The nanobody covers a patch of the EF-hand domain-containing protein from Vitis vinifera that is partly greasy and partly basic. An exposed tryptophan stands on a helix with an arginine beside it, a short loop offers leucine and isoleucine, and a little further off lie a lysine and a phenylalanine. Every structure and effect described here is computed, resting on how a structure prediction model scores the interface; nothing has been measured. Both chains are numbered sequentially as shown, not by an antibody scheme.

Target sequence: MPIFVPKTIPSKSPLPEQQLKKIFKQHDTNGDGQLNKAELKQAFQHLGALIPGWRAHRALHHADTDGDGCISEKEMKDLVEYAAKFGYRARSAGISSVTCR

Starting nanobody: EVQLVESGGGQVETGGSLRLSCQASGSTFSTYDMAWFRQRPGKEREFVATISSSGGYTTYGSSVKGRFTISRDNAKSTVYLQMNSLKPEDTAVYYCYAELYSDYSWGQGTQVTVSS

In the starting model, the binder's D33 (CDR1) hydrogen-bonds to target W54, and T50, S52, Y57 and T59 (CDR2) pack around the same ring. Binder Y57 also reaches target H57 and H61. In CDR3, E99 forms a salt bridge with target R55, Y97 packs on L50, and Y101 sits against Y82, K85 and F86, with S102 also on F86. Framework residues F37, F47 and W106 cover L50 and I51.

The first design carries S53→N/Y57→E, both in CDR2. S53 has no steady target contact, while Y57 packs on W54, H57 and H61. Given these substitutions, the variant is expected to surpass the starting nanobody in binding the target, and it becomes the current lead. N53 now hydrogen-bonds to target R58. E57 keeps the old packing, hydrogen-bonds to both histidines and forms a salt bridge with R58. An acid facing an arginine probably helps, though the two changes are not separated.

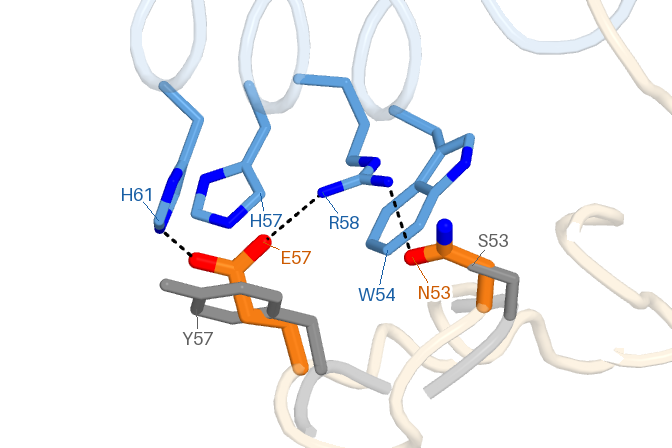
Close-up of S53→N and Y57→E, with the old side chains gray, the new ones orange and target residues W54, H57, R58 and H61 blue. Each close-up shows one of several predicted models, with close polar atoms joined by dashes; some don't hold up in repeat predictions, and the text doesn't count them.

Next comes T58→S/Y97→V/Y104→H. T58, in CDR2, grazes W54; in CDR3, Y97 packs on L50 and Y104 on R101. The predicted direction for binding to the target is downward, by a plain margin, so the current lead stands. V97 still covers L50, but H104 finds no steady partner. The pose shifts: D33 gains a salt bridge with R55 and T50 reaches I51, while Y101 loses Y82 and K85. That lost packing may outweigh the gains.

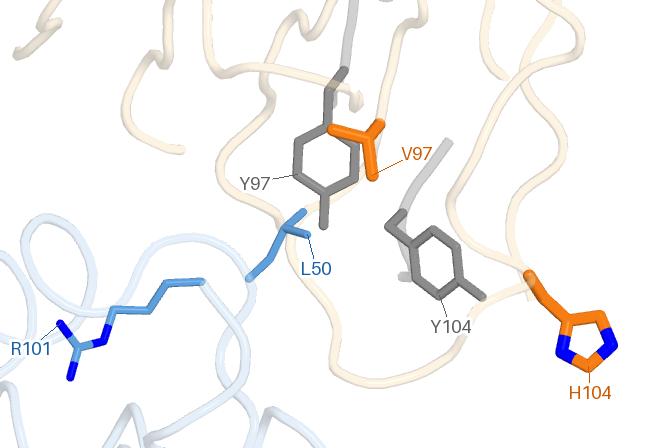
Close-up of Y97→V and Y104→H, with target residues L50 and R101.

The following design combines S52→R in CDR2 with Y101→F/Y104→F in CDR3. S52 packs on W54, Y101 on Y82, K85 and F86, and Y104 on R101. With these substitutions, the binder is expected to bind far less tightly than the current lead, which is kept. The model settles on no trustworthy placement, so new contacts cannot be read. One plausible factor is R52's positive charge, brought close to a target surface already rich in arginine.

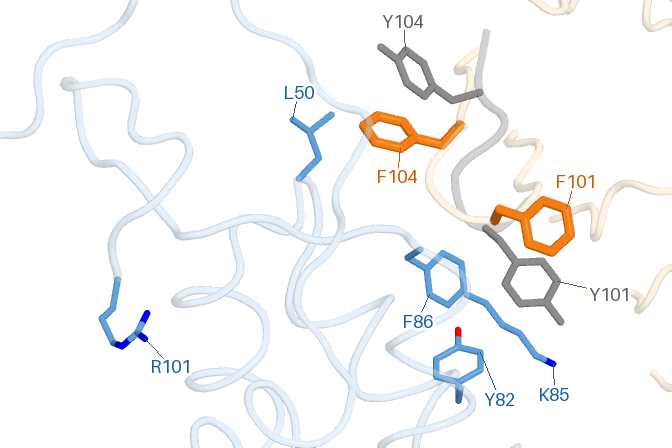
Close-up of Y101→F and Y104→F, with target residues L50, Y82, K85, F86 and R101.

A35→M/S52→R/Y101→R tests CDR1, CDR2 and CDR3 together. A35 only brushes I51; S52 lies on W54, and Y101 covers Y82, K85 and F86. Given these changes, the variant is expected to fall far short of the current lead in binding the target, and is dropped. Its pose is too uncertain to interpret. Two added positive charges, one of them replacing a ring beside K85, are a likely liability.

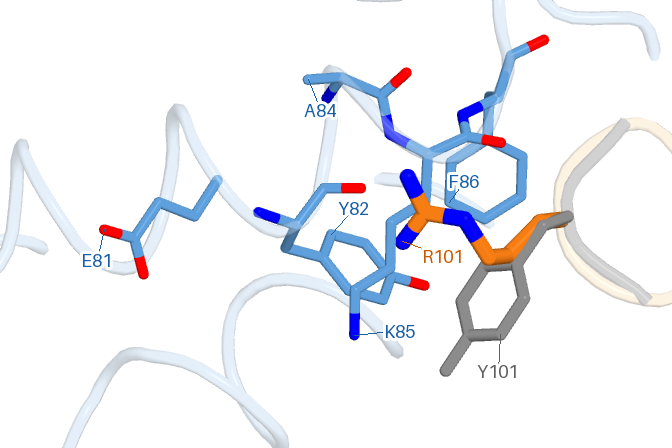
Close-up of Y101→R, the variant laid onto the earlier design's pose, with target residues E81, Y82, A84, K85 and F86.

D33→T/T50→F/Y101→E follows. In the current lead, D33 packs on and hydrogen-bonds to W54 and forms a salt bridge with R58; T50 packs on W54, and Y101 on Y82, K85 and F86. The predicted direction for target binding is steeply downward, and the lead is unchanged. No reliable contacts emerge. Threonine cannot replace the aspartate's charge opposite R58, which may contribute, but the three substitutions are not separated.

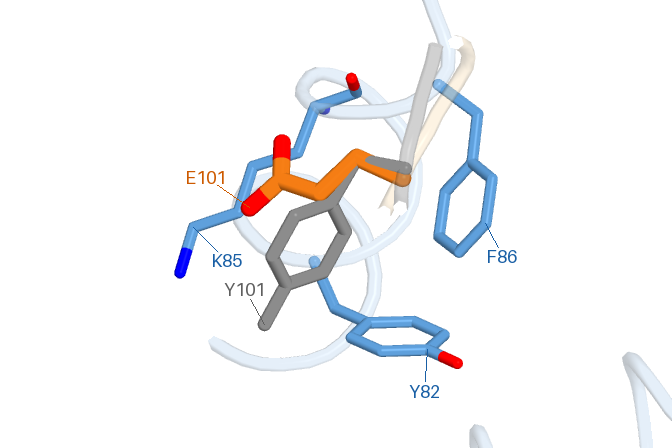
Close-up of Y101→E, the variant laid onto the earlier design's pose, with target residues Y82, K85 and F86.

In S52→Y/N53→F/Y101→M, the CDR2 pair starts from S52 packing on W54 and N53 hydrogen-bonding to R58, while Y101 in CDR3 packs on Y82, K85 and F86. With this set, the binder is expected to bind much less tightly, and the current lead remains. The predicted placement is again unsettled. Phenylalanine has no polar group to offer R58 in asparagine's place, a possible part of the loss.

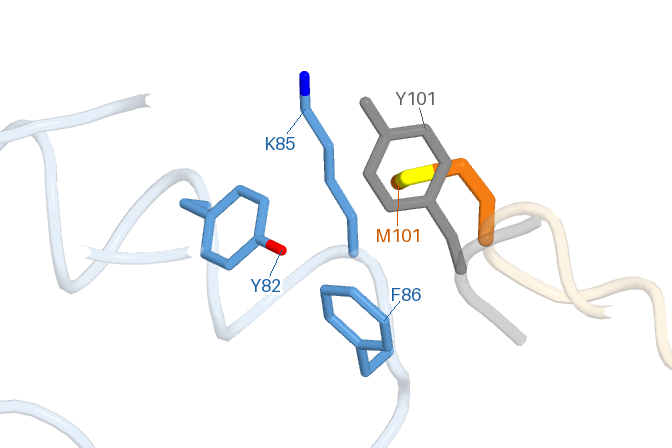
Close-up of Y101→M, the variant laid onto the earlier design's pose, with target residues Y82, K85 and F86.

E57→K/Y97→W/Y101→K changes one CDR2 and two CDR3 positions. E57 packs on W54, H57 and H61, hydrogen-bonds to the histidines and pairs with R58; Y97 packs on L50, and Y101 on Y82, K85 and F86. Given these substitutions, the variant is expected to fall far short of the current lead, which carries on. Its interface cannot be modelled with confidence. Lysine at 57 would turn attraction to R58 into repulsion, a likely handicap.

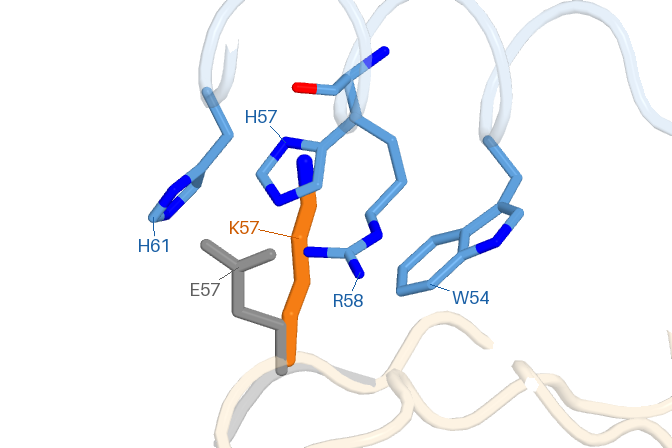
Close-up of E57→K, the variant laid onto the earlier design's pose, with target residues W54, H57, R58 and H61.

N53→L/E57→G/T58→I keeps to CDR2. N53 hydrogen-bonds to R58, E57 has its packing, hydrogen bonds and salt bridge on the same helix, and T58 barely meets W54. The direction for predicted binding is sharply downward, and the lead is retained. The model offers no dependable pose. Leucine gives R58 no polar partner and glycine has no side chain to pack, which together may weaken this edge.

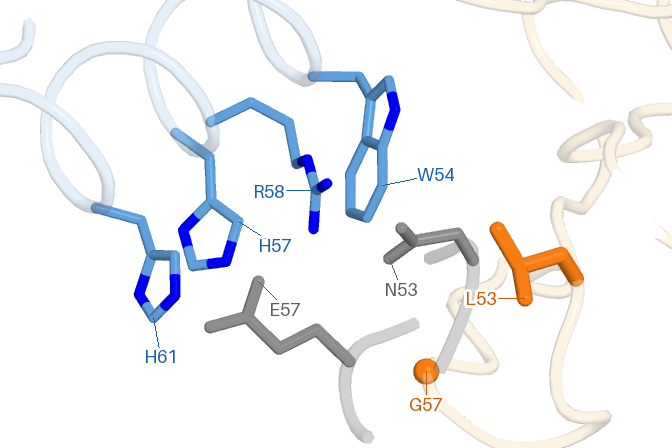
Close-up of N53→L and E57→G, with target residues W54, H57, R58 and H61.

With E57→M/Y97→H/Y101→D, the old residues are again E57 against W54, H57, R58 and H61, Y97 on L50, and Y101 on Y82, K85 and F86. The binder is expected to bind far less tightly, so nothing is carried forward. Where the new side chains would rest is unclear. Aspartate puts a charge near K85 but gives up tyrosine's ring over F86, which is perhaps the greater loss.

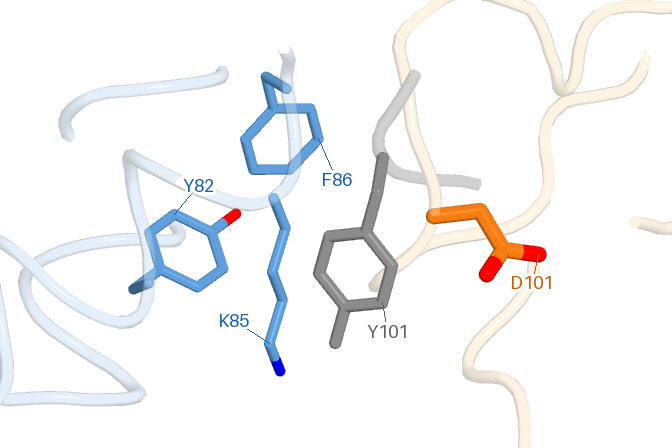
Close-up of Y101→D, with target residues Y82, K85 and F86.

N53→S/E57→S/S102→Y pairs two CDR2 changes with one in CDR3. N53 and E57 hold R58, with E57 also on W54 and both histidines; S102 packs on F86 and shares a backbone-to-backbone hydrogen bond with K85. Given these edits, the variant is expected to fall far short of the lead, which stands. The pose moves: neither serine keeps a steady contact, Y102 packs on K85, and D33 leaves W54. F37 and F47 now pack on W54, and R45 on I51. Losing the polar contacts around R58 and W54 may explain the drop.

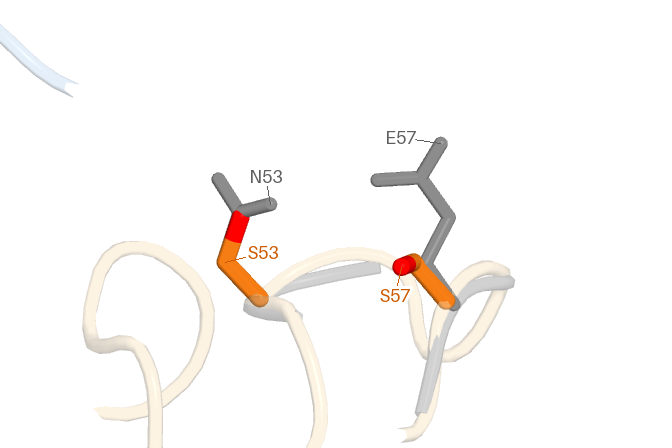
Close-up of N53→S and E57→S, the old binder laid onto the new pose, with no target residue close enough to be drawn.

D33→N/S52→M is a smaller set, in CDR1 and CDR2. D33 packs on and hydrogen-bonds to W54 and forms a salt bridge with R58; S52 packs on W54. The predicted direction for binding is strongly downward, and the current lead holds. No firm contacts can be assigned. Asparagine is close to aspartate in size but lacks its charge, so weaker attraction to R58 is a reasonable suspicion, though S52→M may share the blame.

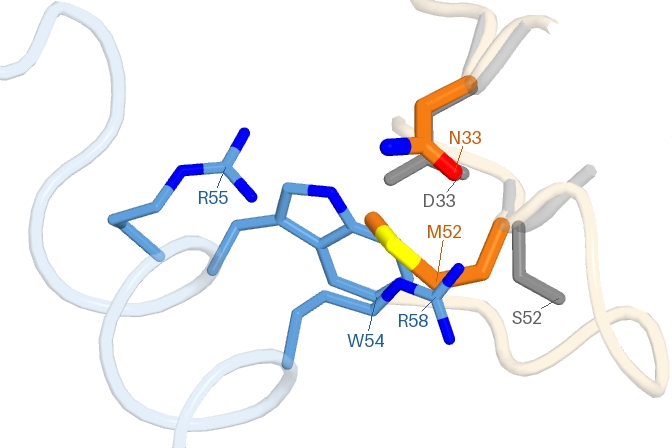
Close-up of D33→N and S52→M, the variant laid onto the earlier design's pose, with target residues W54, R55 and R58.

S52→N/N53→Y/S102→M follows. S52 packs on W54, N53 hydrogen-bonds to R58, and S102 packs on F86 while sharing its backbone hydrogen bond with K85. With these substitutions, the binder is expected to bind much less tightly, leaving the lead in place. The interface is not confidently placed, so the contacts do not explain the result. Tyrosine's bulk in place of asparagine beside R58 is one possible cause.

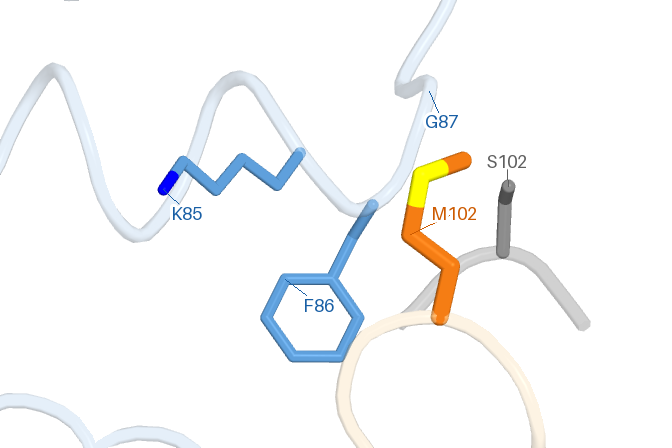
Close-up of S102→M, with target residues K85, F86 and G87.

In T50→I/N53→F/Y101→T, T50 begins on W54, N53 on R58, and Y101 on Y82, K85 and F86. The variant is expected to fall far short of the current lead, which remains. This time a shifted pose can be read. I50 packs on both I51 and W54, and D33 gains a salt bridge with R55, but F53 hardly meets R58 and T101 only grazes F86. S102 also loses K85 and F86. Without tyrosine's large ring, the CDR3 side probably holds less well.

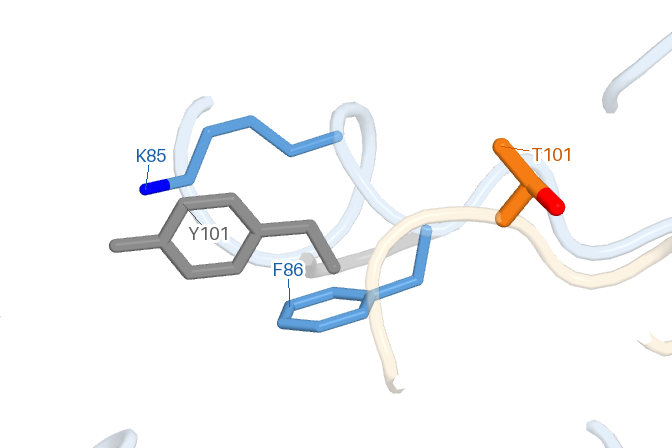
Close-up of Y101→T, the old binder laid onto the new pose, with target residues K85 and F86.

E57→S/T58→Y/S102→V returns to familiar positions. E57 packs on W54, H57 and H61, with hydrogen bonds to the histidines and a salt bridge to R58; T58 touches W54 lightly; S102 packs on F86 and bonds to K85 through its backbone. The direction for predicted binding to the target is upward, by a plain margin, and this becomes the current lead. S57 keeps only W54, Y58 still meets it lightly, and V102 packs on F86. The visible contacts are fewer, so they do not account for the gain.

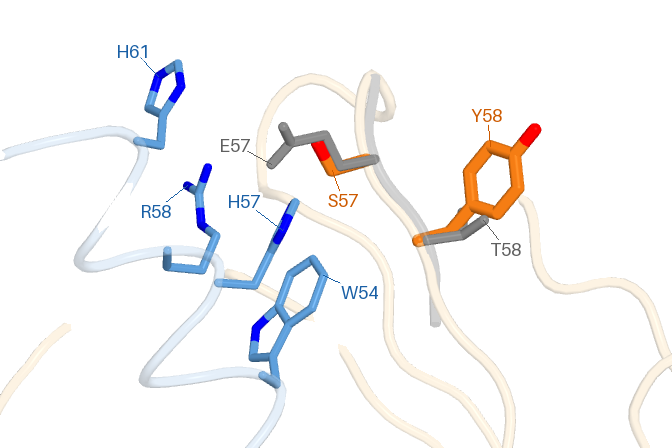
Close-up of E57→S and T58→Y, with target residues W54, H57, R58 and H61.

N53→S/Y58→T/V102→P starts from that lead, where N53 hydrogen-bonds to R58, Y58 lightly touches W54, and V102 packs on F86. With these changes, the binder is expected to bind far less tightly, and they are not kept. The pose shifts, S53 scarcely reaches R58, T58 still grazes W54, and P102 has no steady contact. The weakened polar contact at R58 and the lost packing on F86 both fit the decline.

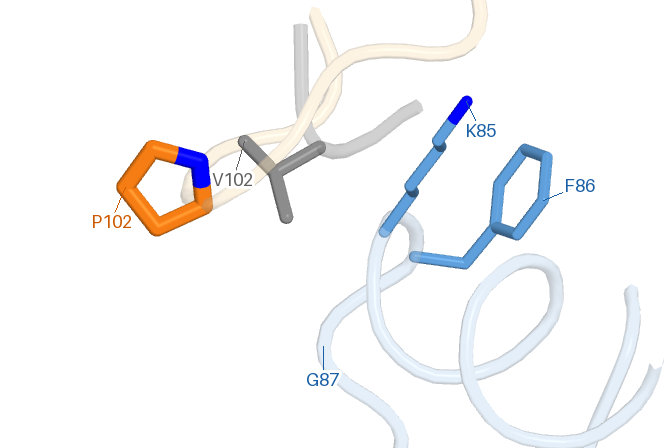
Close-up of V102→P, with target residues K85, F86 and G87.

Y97→V/D103→P/Y104→W lies wholly in CDR3. Y97 packs on L50; D103 and Y104 have no steady target contact. Given these substitutions, the variant is expected to surpass the current lead in binding the target, by a plain margin, and takes its place. V97 still packs on L50, P103 touches nothing steadily, and W104 covers L50, F86 and Y88. In the shifted pose, D33 adds R55, while T50 reaches I51 and hydrogen-bonds to W54. W104's broad aromatic surface probably helps, though the substitutions arrive together.

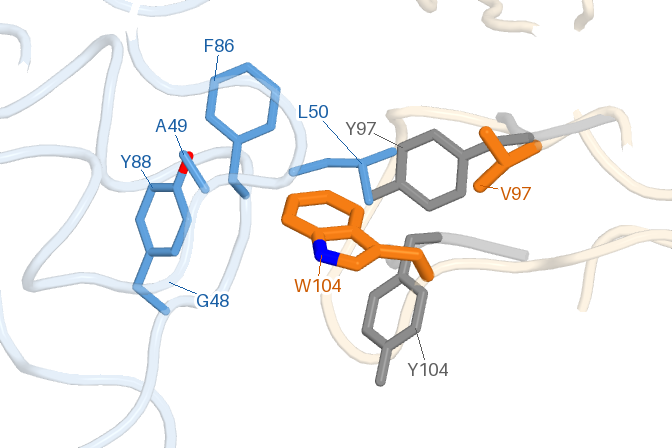
Close-up of Y97→V and Y104→W, the old binder laid onto the new pose, with target residues G48, A49, L50, F86 and Y88.

S52→K/S57→T/Y101→A tests this new lead. S52 packs on W54 and R58, S57 on W54, and Y101 on K85, F86 and G87. The predicted direction for binding is steeply downward, and the lead is unchanged. The model gives no dependable placement. Lysine brings positive charge towards R58 and alanine removes the ring from F86; either could hurt.

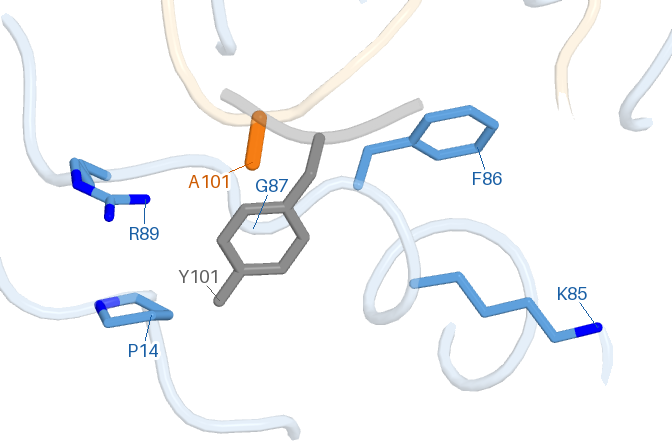
Close-up of Y101→A, the variant laid onto the earlier design's pose, with target residues P14, K85, F86, G87 and R89.

D33→I/Y58→L swaps a CDR1 acid and a CDR2 aromatic for aliphatic side chains. D33 packs on and hydrogen-bonds to W54 and now forms salt bridges with both R55 and R58; Y58 barely meets W54. With this pair, the binder is expected to bind much less tightly, so the lead persists. Its pose is uncertain. Isoleucine leaves two arginines without their acidic partner, the likeliest weakness here.

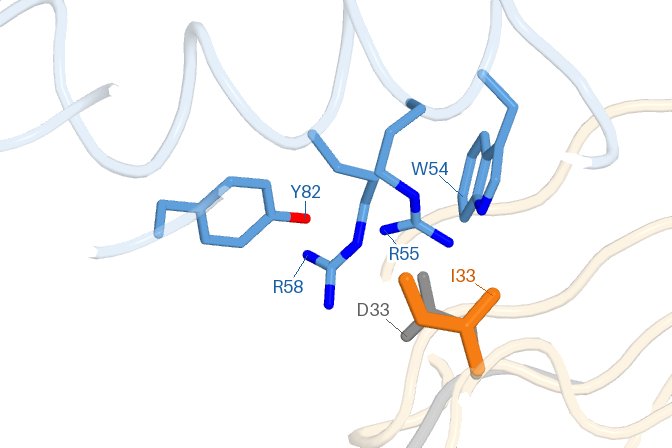
Close-up of D33→I, the variant laid onto the earlier design's pose, with target residues W54, R55, R58 and Y82.

V102→S/W104→Y restores the starting residues at two CDR3 positions. V102 packs on G87 and Y88, and its backbone hydrogen-bonds to F86 and R89; W104 packs on L50, F86 and Y88. Given these changes, the variant is expected to fall far short of the current lead, which is kept. S102 only brushes R89. Y104 packs on A49 and L50 and hydrogen-bonds to the backbone of G48 and L50, while Y101 gains contacts with F86 and R89. The new hydrogen bonds apparently do not repay the lost aromatic packing on F86 and Y88.

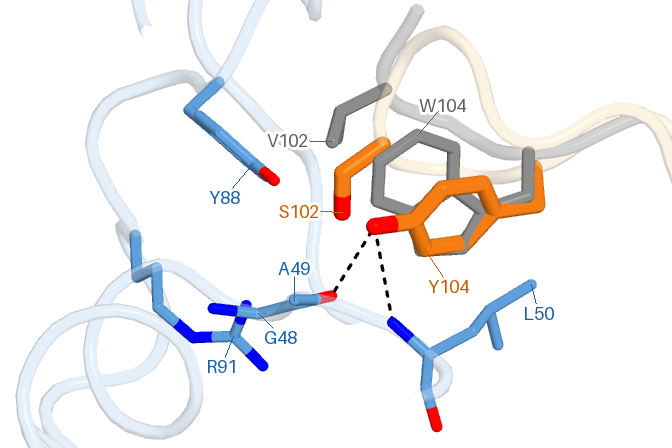
Close-up of V102→S and W104→Y, the old binder laid onto the new pose, with target residues G48, A49, L50, Y88 and R91.

The overall best is therefore the design with Y97→V/D103→P/Y104→W added to the earlier gains. It is predicted to bind far better than the starting nanobody, and its modelled interface is confident.

Final nanobody: EVQLVESGGGQVETGGSLRLSCQASGSTFSTYDMAWFRQRPGKEREFVATISNSGGSYTYGSSVKGRFTISRDNAKSTVYLQMNSLKPEDTAVYYCVAELYVPWSWGQGTQVTVSS

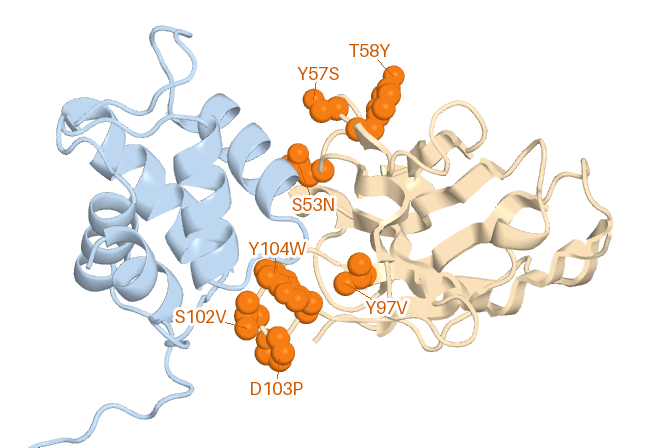
The whole final complex, with the target pale blue, the binder pale orange and the side chains that differ from the start shown as orange spheres.

What this target wants, as far as the predictions go, is an acid and small polar residues around W54 and its arginines, and broad hydrophobic cover over L50, F86 and Y88. At 33 they favor aspartate: threonine, asparagine and isoleucine all appear in much weaker designs. At 52 they favor small serine over arginine, lysine, tyrosine, methionine or asparagine, and at 53 asparagine, which can hydrogen-bond to R58, over serine, leucine or an aromatic. T50 is best left alone, since phenylalanine and isoleucine both accompany large losses. Position 57 is subtler: glutamate and later serine each join a gain, so a charge is not essential, but lysine, glycine, methionine and threonine appear only in losing sets.

In CDR3, the predictions favor tyrosine at 101. Charged, small and aliphatic replacements all coincide with large losses, as does phenylalanine, though that came with S52→R. They favor tryptophan at 104 over tyrosine, phenylalanine or histidine, and valine at 102 over serine, methionine, tyrosine or proline. At 97, valine suffices to pack on L50. P103 and Y58 came with gains that their own contacts do not explain.

These substitutions were always made in company, so no single residue's share is proven. E99, F37, F47 and W106 also line the interface but were never varied; keeping them is prudent, not tested. Above all, the predictions advise against adding positive charge near R55, R58 and K85, or trading the large aromatic at 104 for a smaller one merely to gain a hydrogen bond.